The chemical problem at this site was to cover a nonpolar patch while accommodating the charged residues around it. The target, a GyrI-like small molecule binding domain-containing protein, presented leucine, isoleucine, valine and methionine side chains from its helices and strands, with glutamates, arginines and a lysine close by.

The target sequence was: MEVYKVHKVCKVKLYRFSPIDTLEQLMEAVVYVSVHASELGKKITGKTFPVSSLTIFAHYPEEYEKLCKILAEPGKIVGENNGPRFLLQHPIKARDTFITHIRVRKPDPYRMQVGCSDFDVEEYQDFKQQYLSQHPNNLRCIERPDYEMIEFLNPDFDVLAYIVSAKIHD

The starting nanobody (VHH) was: QVQLVESGGGLVQPGGSLRLSCVDSRSDSIYLKMNWYRQAPGKERELVAALNLFGLTKYADSVKGRFTISRDNAKNTVYLQMRDLKPEDTAVYYCNLLLSIRDGDSPWGQGTQVTVSS

This is the structural model for those sequences.
């Protein structure tokens, strides 16, 4: 068997899942992000968090287009932020909560990760005050015009996580 | 670790109905696919119905329109609703979960017998 012939294209694979070509590969990536983003959060804070929204990062333009086509069957586009956000017809059960939205992010050469989870917290400012300054290498506050978010990052993980504030002016 | 228990089988007349249950009592895992298979005497196991992570379903041609796979997330239970049963549906029915491509399917259980006979 000429295994090296089969793997000649695959030997230089930069990403754990990308390029994602099938529904099955997408499902695996979604589960991977869900599990490992939860582990990332637990490693930094000692806590686990509910998740309702999850993002898959595309790494190639053709992959981005394929992912959007794949998600059009189980979901509907309900927003756009550097790629479409899909509301799933059938929420995915993740422990004690349900993932209701999946976002596909356009390729970004500075984003090598598989994806991210958005963590739901009851009080954003309490979380920020308690954790942000104590984990300067793993938590970063990112400001936007009418909200902010805290990014979870650890080089040992190829996923990210975020906690997003409520809108400030409302 | 996944532990699956199938139930709901029995003896039924042609045209009858049964609802099979597959209960996962010990796992918080997120499943890629939830499947029902069946195996008739002297035959290989065959996929009957599948329900994937996104809630999309797939059915064997022989059961389309008669069988419905569903999930109750609150009870961690997968169902196979079987209507208009025929003698050729007689088999042992097994549920099975795909946790990841890497880790493969859950172990097979004992299954539940469905017998369709006058």

Numbering ran sequentially along each chain and followed no antibody scheme. All structures and outcomes were computed, and nothing was measured in a laboratory. Each round changed the best design so far, called the incumbent, and was judged against it.

Round 1 made F54G in CDR2, where the phenylalanine lay among the target's L23, L26, M27, L71, P74, L88, I92 and I102. The change sharply weakened predicted affinity. The variant could not be placed reliably on the target, probably because removing the ring left a hydrophobic pocket empty.

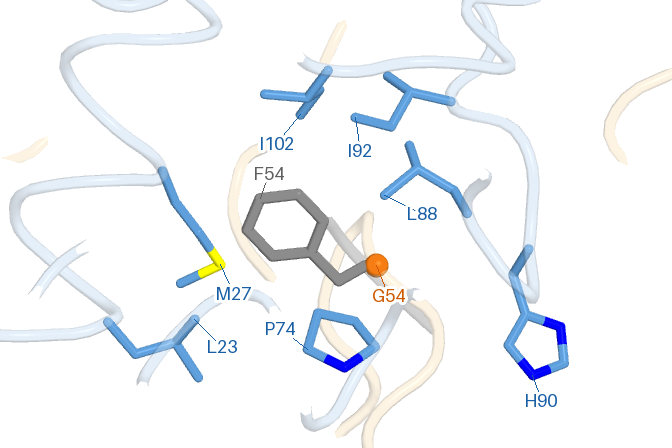
F54G is overlaid on the earlier pose, with the old side chain gray, the new residue orange, and target L23, M27, P74, L88, H90, I92 and I102 blue. Dashes in these pictures mark polar contacts in a single prediction; the text follows the consensus of the predictions, so the two can differ.

Round 2 combined F54Y at that pocket with S100N in CDR3, where the serine grazed target E28. Following these changes, the binder was predicted to bind far more weakly, and its placement was uncertain. Burying a tyrosine hydroxyl among nonpolar side chains was a plausible cost, although S100N could have contributed.

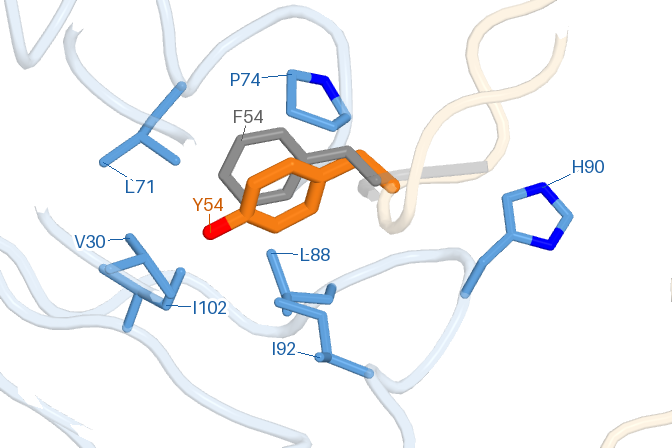
F54Y is overlaid on the earlier pose among target V30, L71, P74, L88, I92 and I102.

Round 3 made L99I and I101V in CDR3. L99 had no stable target contact, while I101 rested against target E28. The pair strengthened modelled binding and became the incumbent. I99 still made no lasting contact, but V101 touched target E24, Q25 and E28 and formed a backbone hydrogen bond to E28. The shorter side chain may have let the loop settle closer to the helix, though neither change was tested alone.

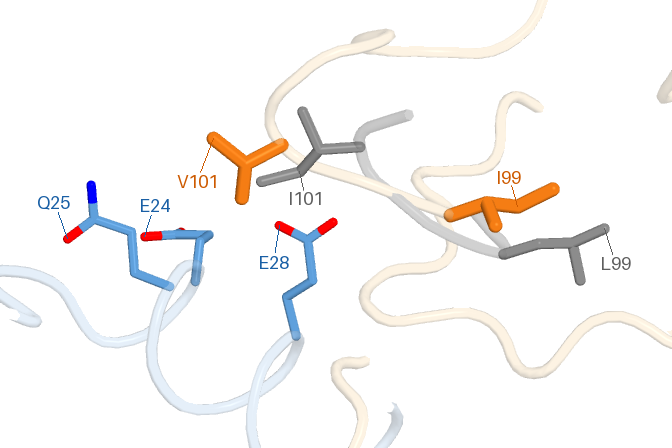
I101V and L99I are shown with target E24, Q25 and E28.

Round 4 made L32F in CDR1, where the leucine touched target M27 and E28. Under this change, computed affinity moved downward. F32 met target E24 and M27. Binder L53 gained target V30 and framework N73 gained a backbone hydrogen bond to target K93, but V101 lost its bond to target E28. The larger ring may have displaced CDR3.

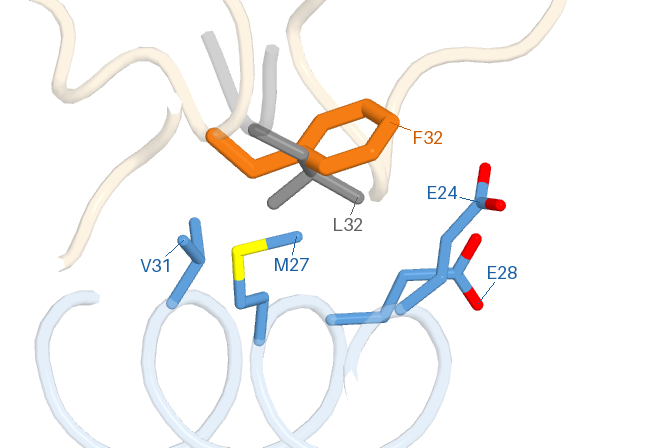
L32F is shown beside target E24, M27, E28 and V31.

Round 5 made L53S in CDR2, replacing a leucine that lay against target M27, V31 and I92. The predicted interaction suffered badly, and no dependable binding geometry emerged. Serine was probably too small and polar to cover that hydrophobic surface.

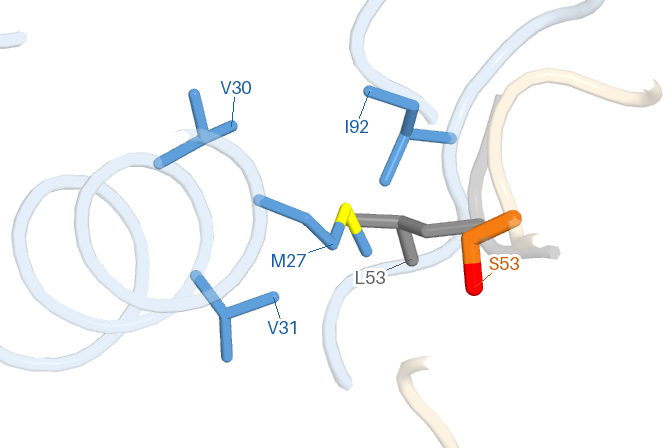
L53S is shown with target M27, V30, V31 and I92.

Round 6 paired D28A with V101S. The binder's D28 had made a backbone hydrogen bond to target R95, and V101 had engaged target E24, Q25 and E28. Together the changes weakened predicted affinity. A28 rested against target R95 without that bond, and S101 hydrogen-bonded to target E28 but gave up the valine's packing. Either loss could have outweighed the new polar contact.

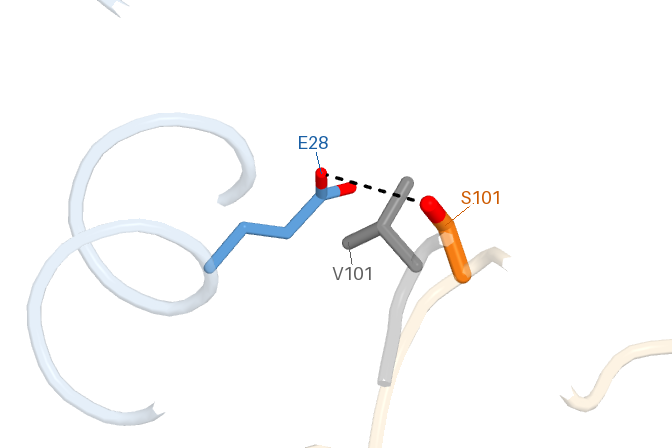
V101S is shown near target E28, with the old binder overlaid on the new pose.

Round 7 made N52S in CDR2, where the asparagine touched target M27. Following the change, the binder was expected to bind much more weakly. S52 still reached the methionine, but binder L53 lost target V31 and F54 lost target L88. This suggested that the asparagine helped position its hydrophobic neighbours.

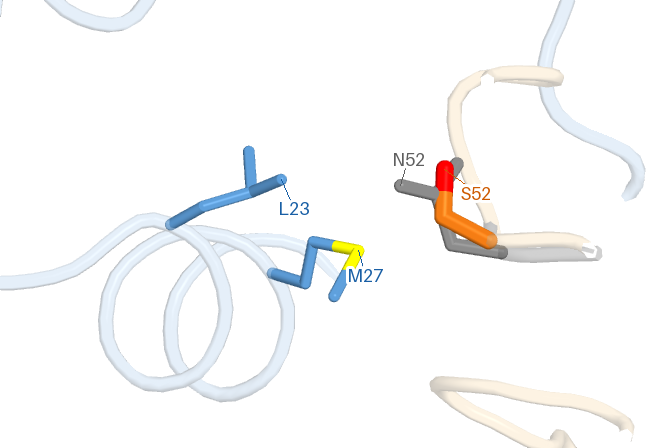
N52S is shown beside target L23 and M27.

Round 8 combined L32R and G55H. L32 had contacted target M27 and E28, while G55 only brushed target H90. The pair weakened modelled binding. R32 formed a salt bridge with target E24 and H55 lay against target H90, yet V101 lost both its E24 contact and its backbone bond to target E28, and L56 lost target P74. The new interactions apparently did not repay the disturbance around them.

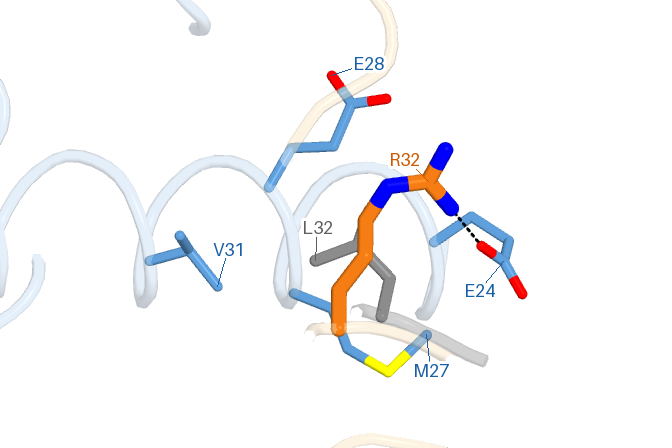
L32R is shown with target E24, M27, E28 and V31.

Round 9 made L53G, removing the side chain that covered target M27, V31 and I92. Under this change, predicted affinity fell steeply. G53 only skimmed M27 and I92, while binder N52 lost target M27, F54 lost target L71, and V101 lost its backbone hydrogen bond. As with serine, missing nonpolar bulk was the likely cause, perhaps compounded by glycine's flexibility.

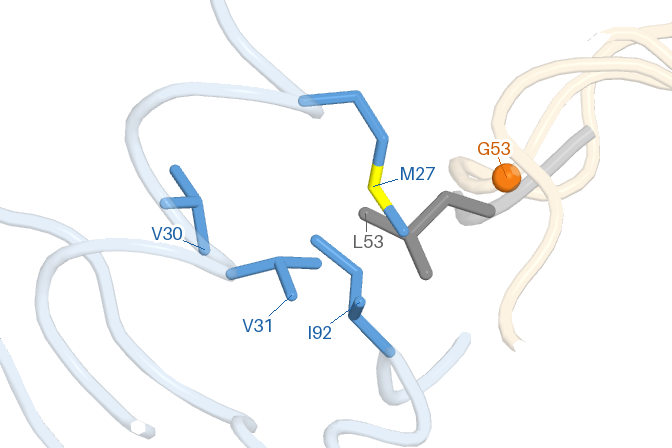
L53G is shown against target M27, V30, V31 and I92.

Round 10 joined F54Y in the pocket with V101R, where the valine met target E24, Q25 and E28. The computed interaction suffered severely, leaving no trustworthy pose. Arginine might have suited the nearby glutamates in charge while being too bulky for the loop. Tyrosine had now appeared in two large losses, which cast suspicion on its hydroxyl without isolating it.

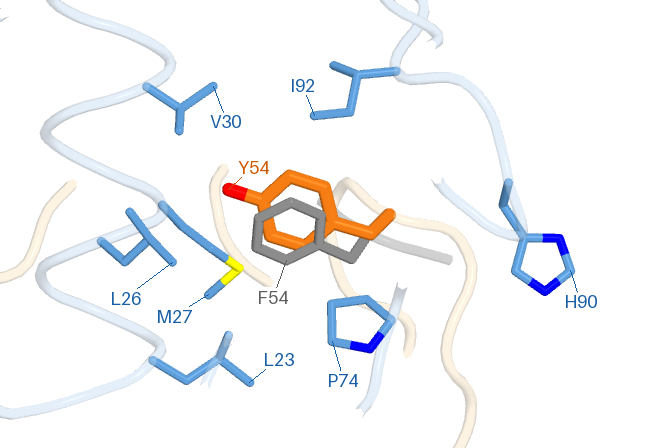
F54Y is overlaid on the earlier pose among target L23, L26, M27, V30, P74, H90 and I92.

Round 11 made D28P and I30D in CDR1. D28 had supplied the backbone bond to target R95, and I30 had touched target V31 and A94. The changes greatly weakened predicted affinity. P28 made no stable contact, D30 kept only V31, and binder L53 lost its own contact with that valine. A carboxylate on a nonpolar surface and a proline constraining the backbone were both plausible costs.

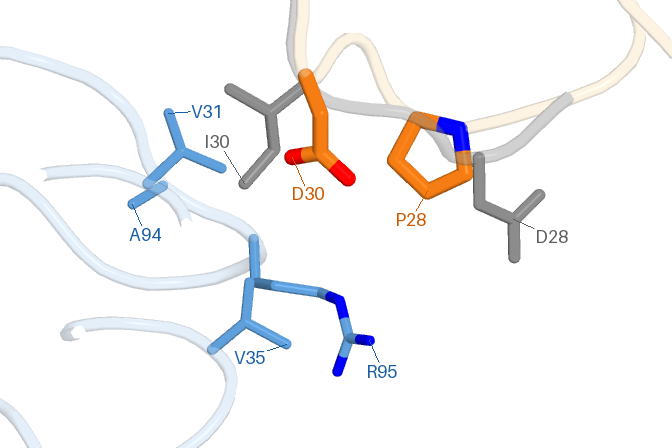
I30D and D28P are shown with target V31, V35, A94 and R95.

Round 12 made N52L, again replacing the asparagine beside target M27. Following this change, the modelled binder held the target far more weakly. L52 kept the contact, but binder L53 lost target V31, L56 traded target E73 and P74 for L23, and I30 gained target S34 and I92. Since serine and leucine both unsettled L53, asparagine's particular shape and polarity probably supported the loop.

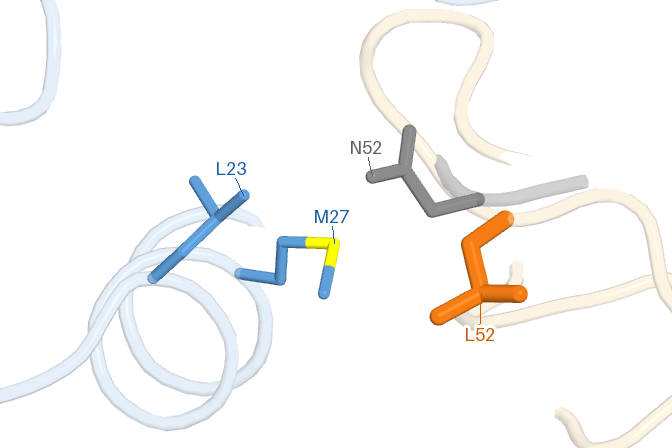
N52L is shown beside target L23 and M27.

Round 13 combined S29T, at a position without stable target contact, with L32F, at the leucine touching target M27 and E28. The pair weakened predicted binding. T29 gained no lasting contact, F32 again met target E24 and M27, and V101 again lost its backbone bond. The resemblance to round 4 pointed to L32F, with no sign of rescue by threonine.

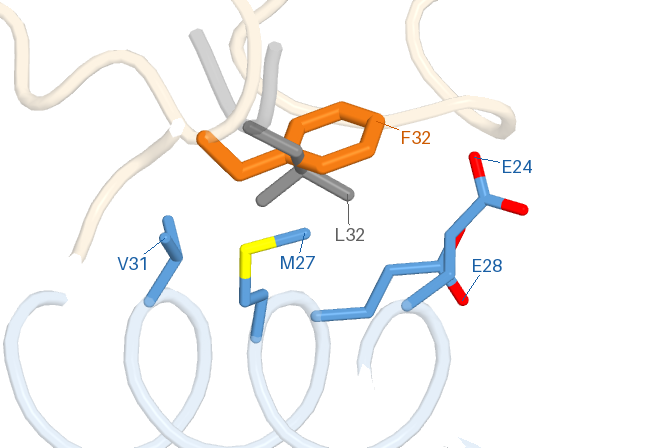
L32F is shown among target E24, M27, E28 and V31.

Round 14 made D28E and L53W, changing the binder residue bonded to target R95 and the one covering target M27, V31 and I92. Under these changes, computed affinity dropped sharply, and the variant had no well-defined placement. Tryptophan may have been too large for the leucine's space, but its effect could not be separated from that of D28E.

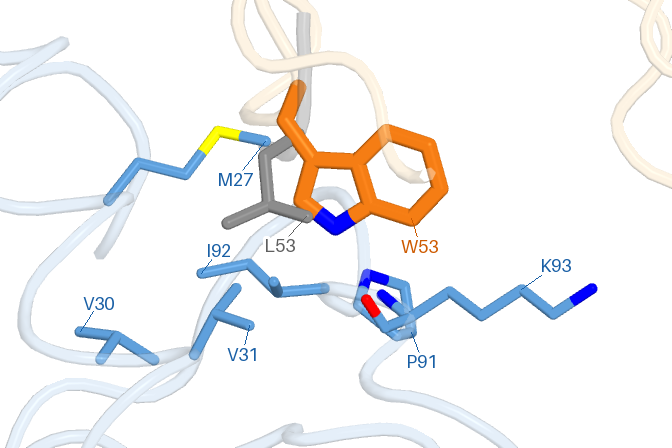
L53W is shown with target M27, V30, V31, P91, I92 and K93.

Round 15 made D103T in CDR3, where the aspartate had no stable target contact. The predicted interaction benefited, and this variant became the incumbent. T103 made no lasting contact either. However, binder S100 gained a hydrogen bond to target E28, and R102 reached target F17, although it also approached the like-charged target R16. V101 stopped packing against target E28 but kept its backbone bond. Removing a negative charge may have eased the loop's approach to the acidic helix, or threonine may have favored a different loop shape.

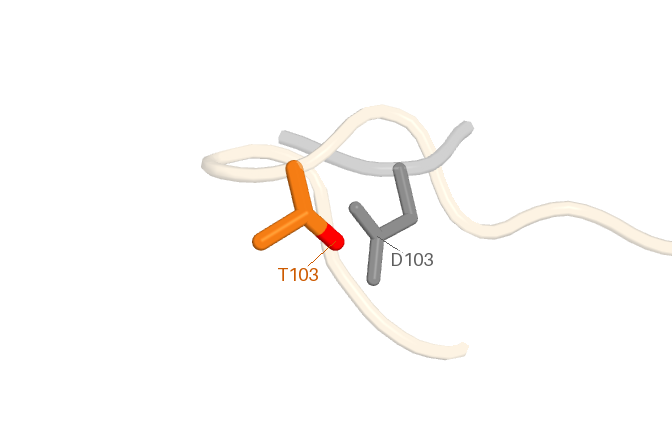
D103T is shown with no target residue near enough to draw.

Round 16 made F54L, replacing the ring that filled the target's hydrophobic pocket. The change weakened predicted affinity, though it was a smaller setback than glycine had been. L54 retained target L23, M27, P74, L88 and I92 but did not reach L26, L71 or I102. Binder L53 and L56 also lost target V31 and E73, respectively. Leucine seemed to offer suitable chemistry with too little reach.

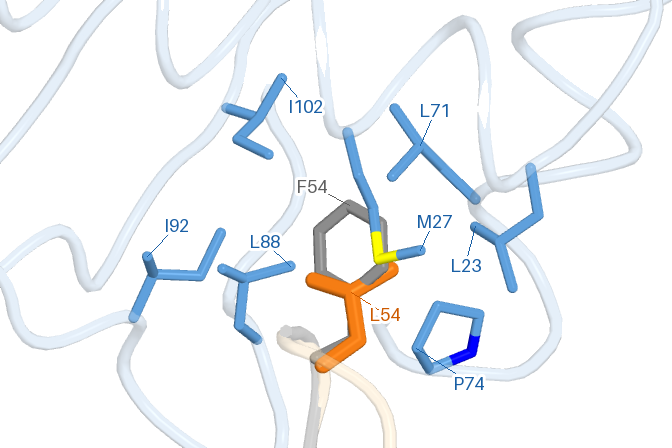
F54L is shown among target L23, M27, L71, P74, L88, I92 and I102.

The best design overall came from round 15. It carried L99I, I101V and D103T and was predicted to bind far better than the start, with a confidently modelled interface.

Its sequence was: QVQLVESGGGLVQPGGSLRLSCVDSRSDSIYLKMNWYRQAPGKERELVAALNLFGLTKYADSVKGRFTISRDNAKNTVYLQMRDLKPEDTAVYYCNLLISVRTGDSPWGQGTQVTVSS

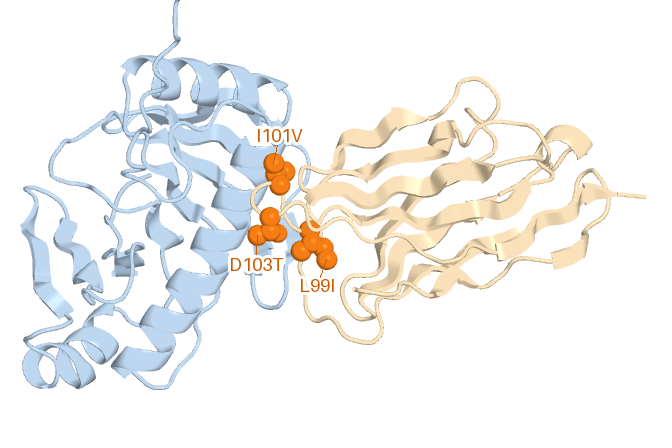
The final complex is shown with the target pale blue, the binder pale orange, and side chains differing from the start as orange spheres.

The predictions favored a closely fitted hydrophobic core on the binder's CDR2: phenylalanine at 54 to fill the pocket, leucine at 53 to cover target M27, V31 and I92, and asparagine at 52, apparently to hold both in place. In CDR1 they favored keeping aliphatic I30 and L32 against the target helix, along with D28 and its backbone bond to target R95, although positions 28 and 30 were changed only in pairs.

The predicted gains came in CDR3, which faced target E24 and E28. The preferred loop had a compact valine at 101, introduced together with I99, and a neutral threonine at 103, and it hydrogen-bonded to target E28 through S100 and through backbone contacts from V101 and R102. The models argued against shrinking binder positions 53 or 54, putting serine or leucine at 52, and placing phenylalanine at 32. With less certainty, because they came in pairs, they also disfavored tyrosine at 54, tryptophan at 53, charge at 30 or 32, and serine or arginine at 101.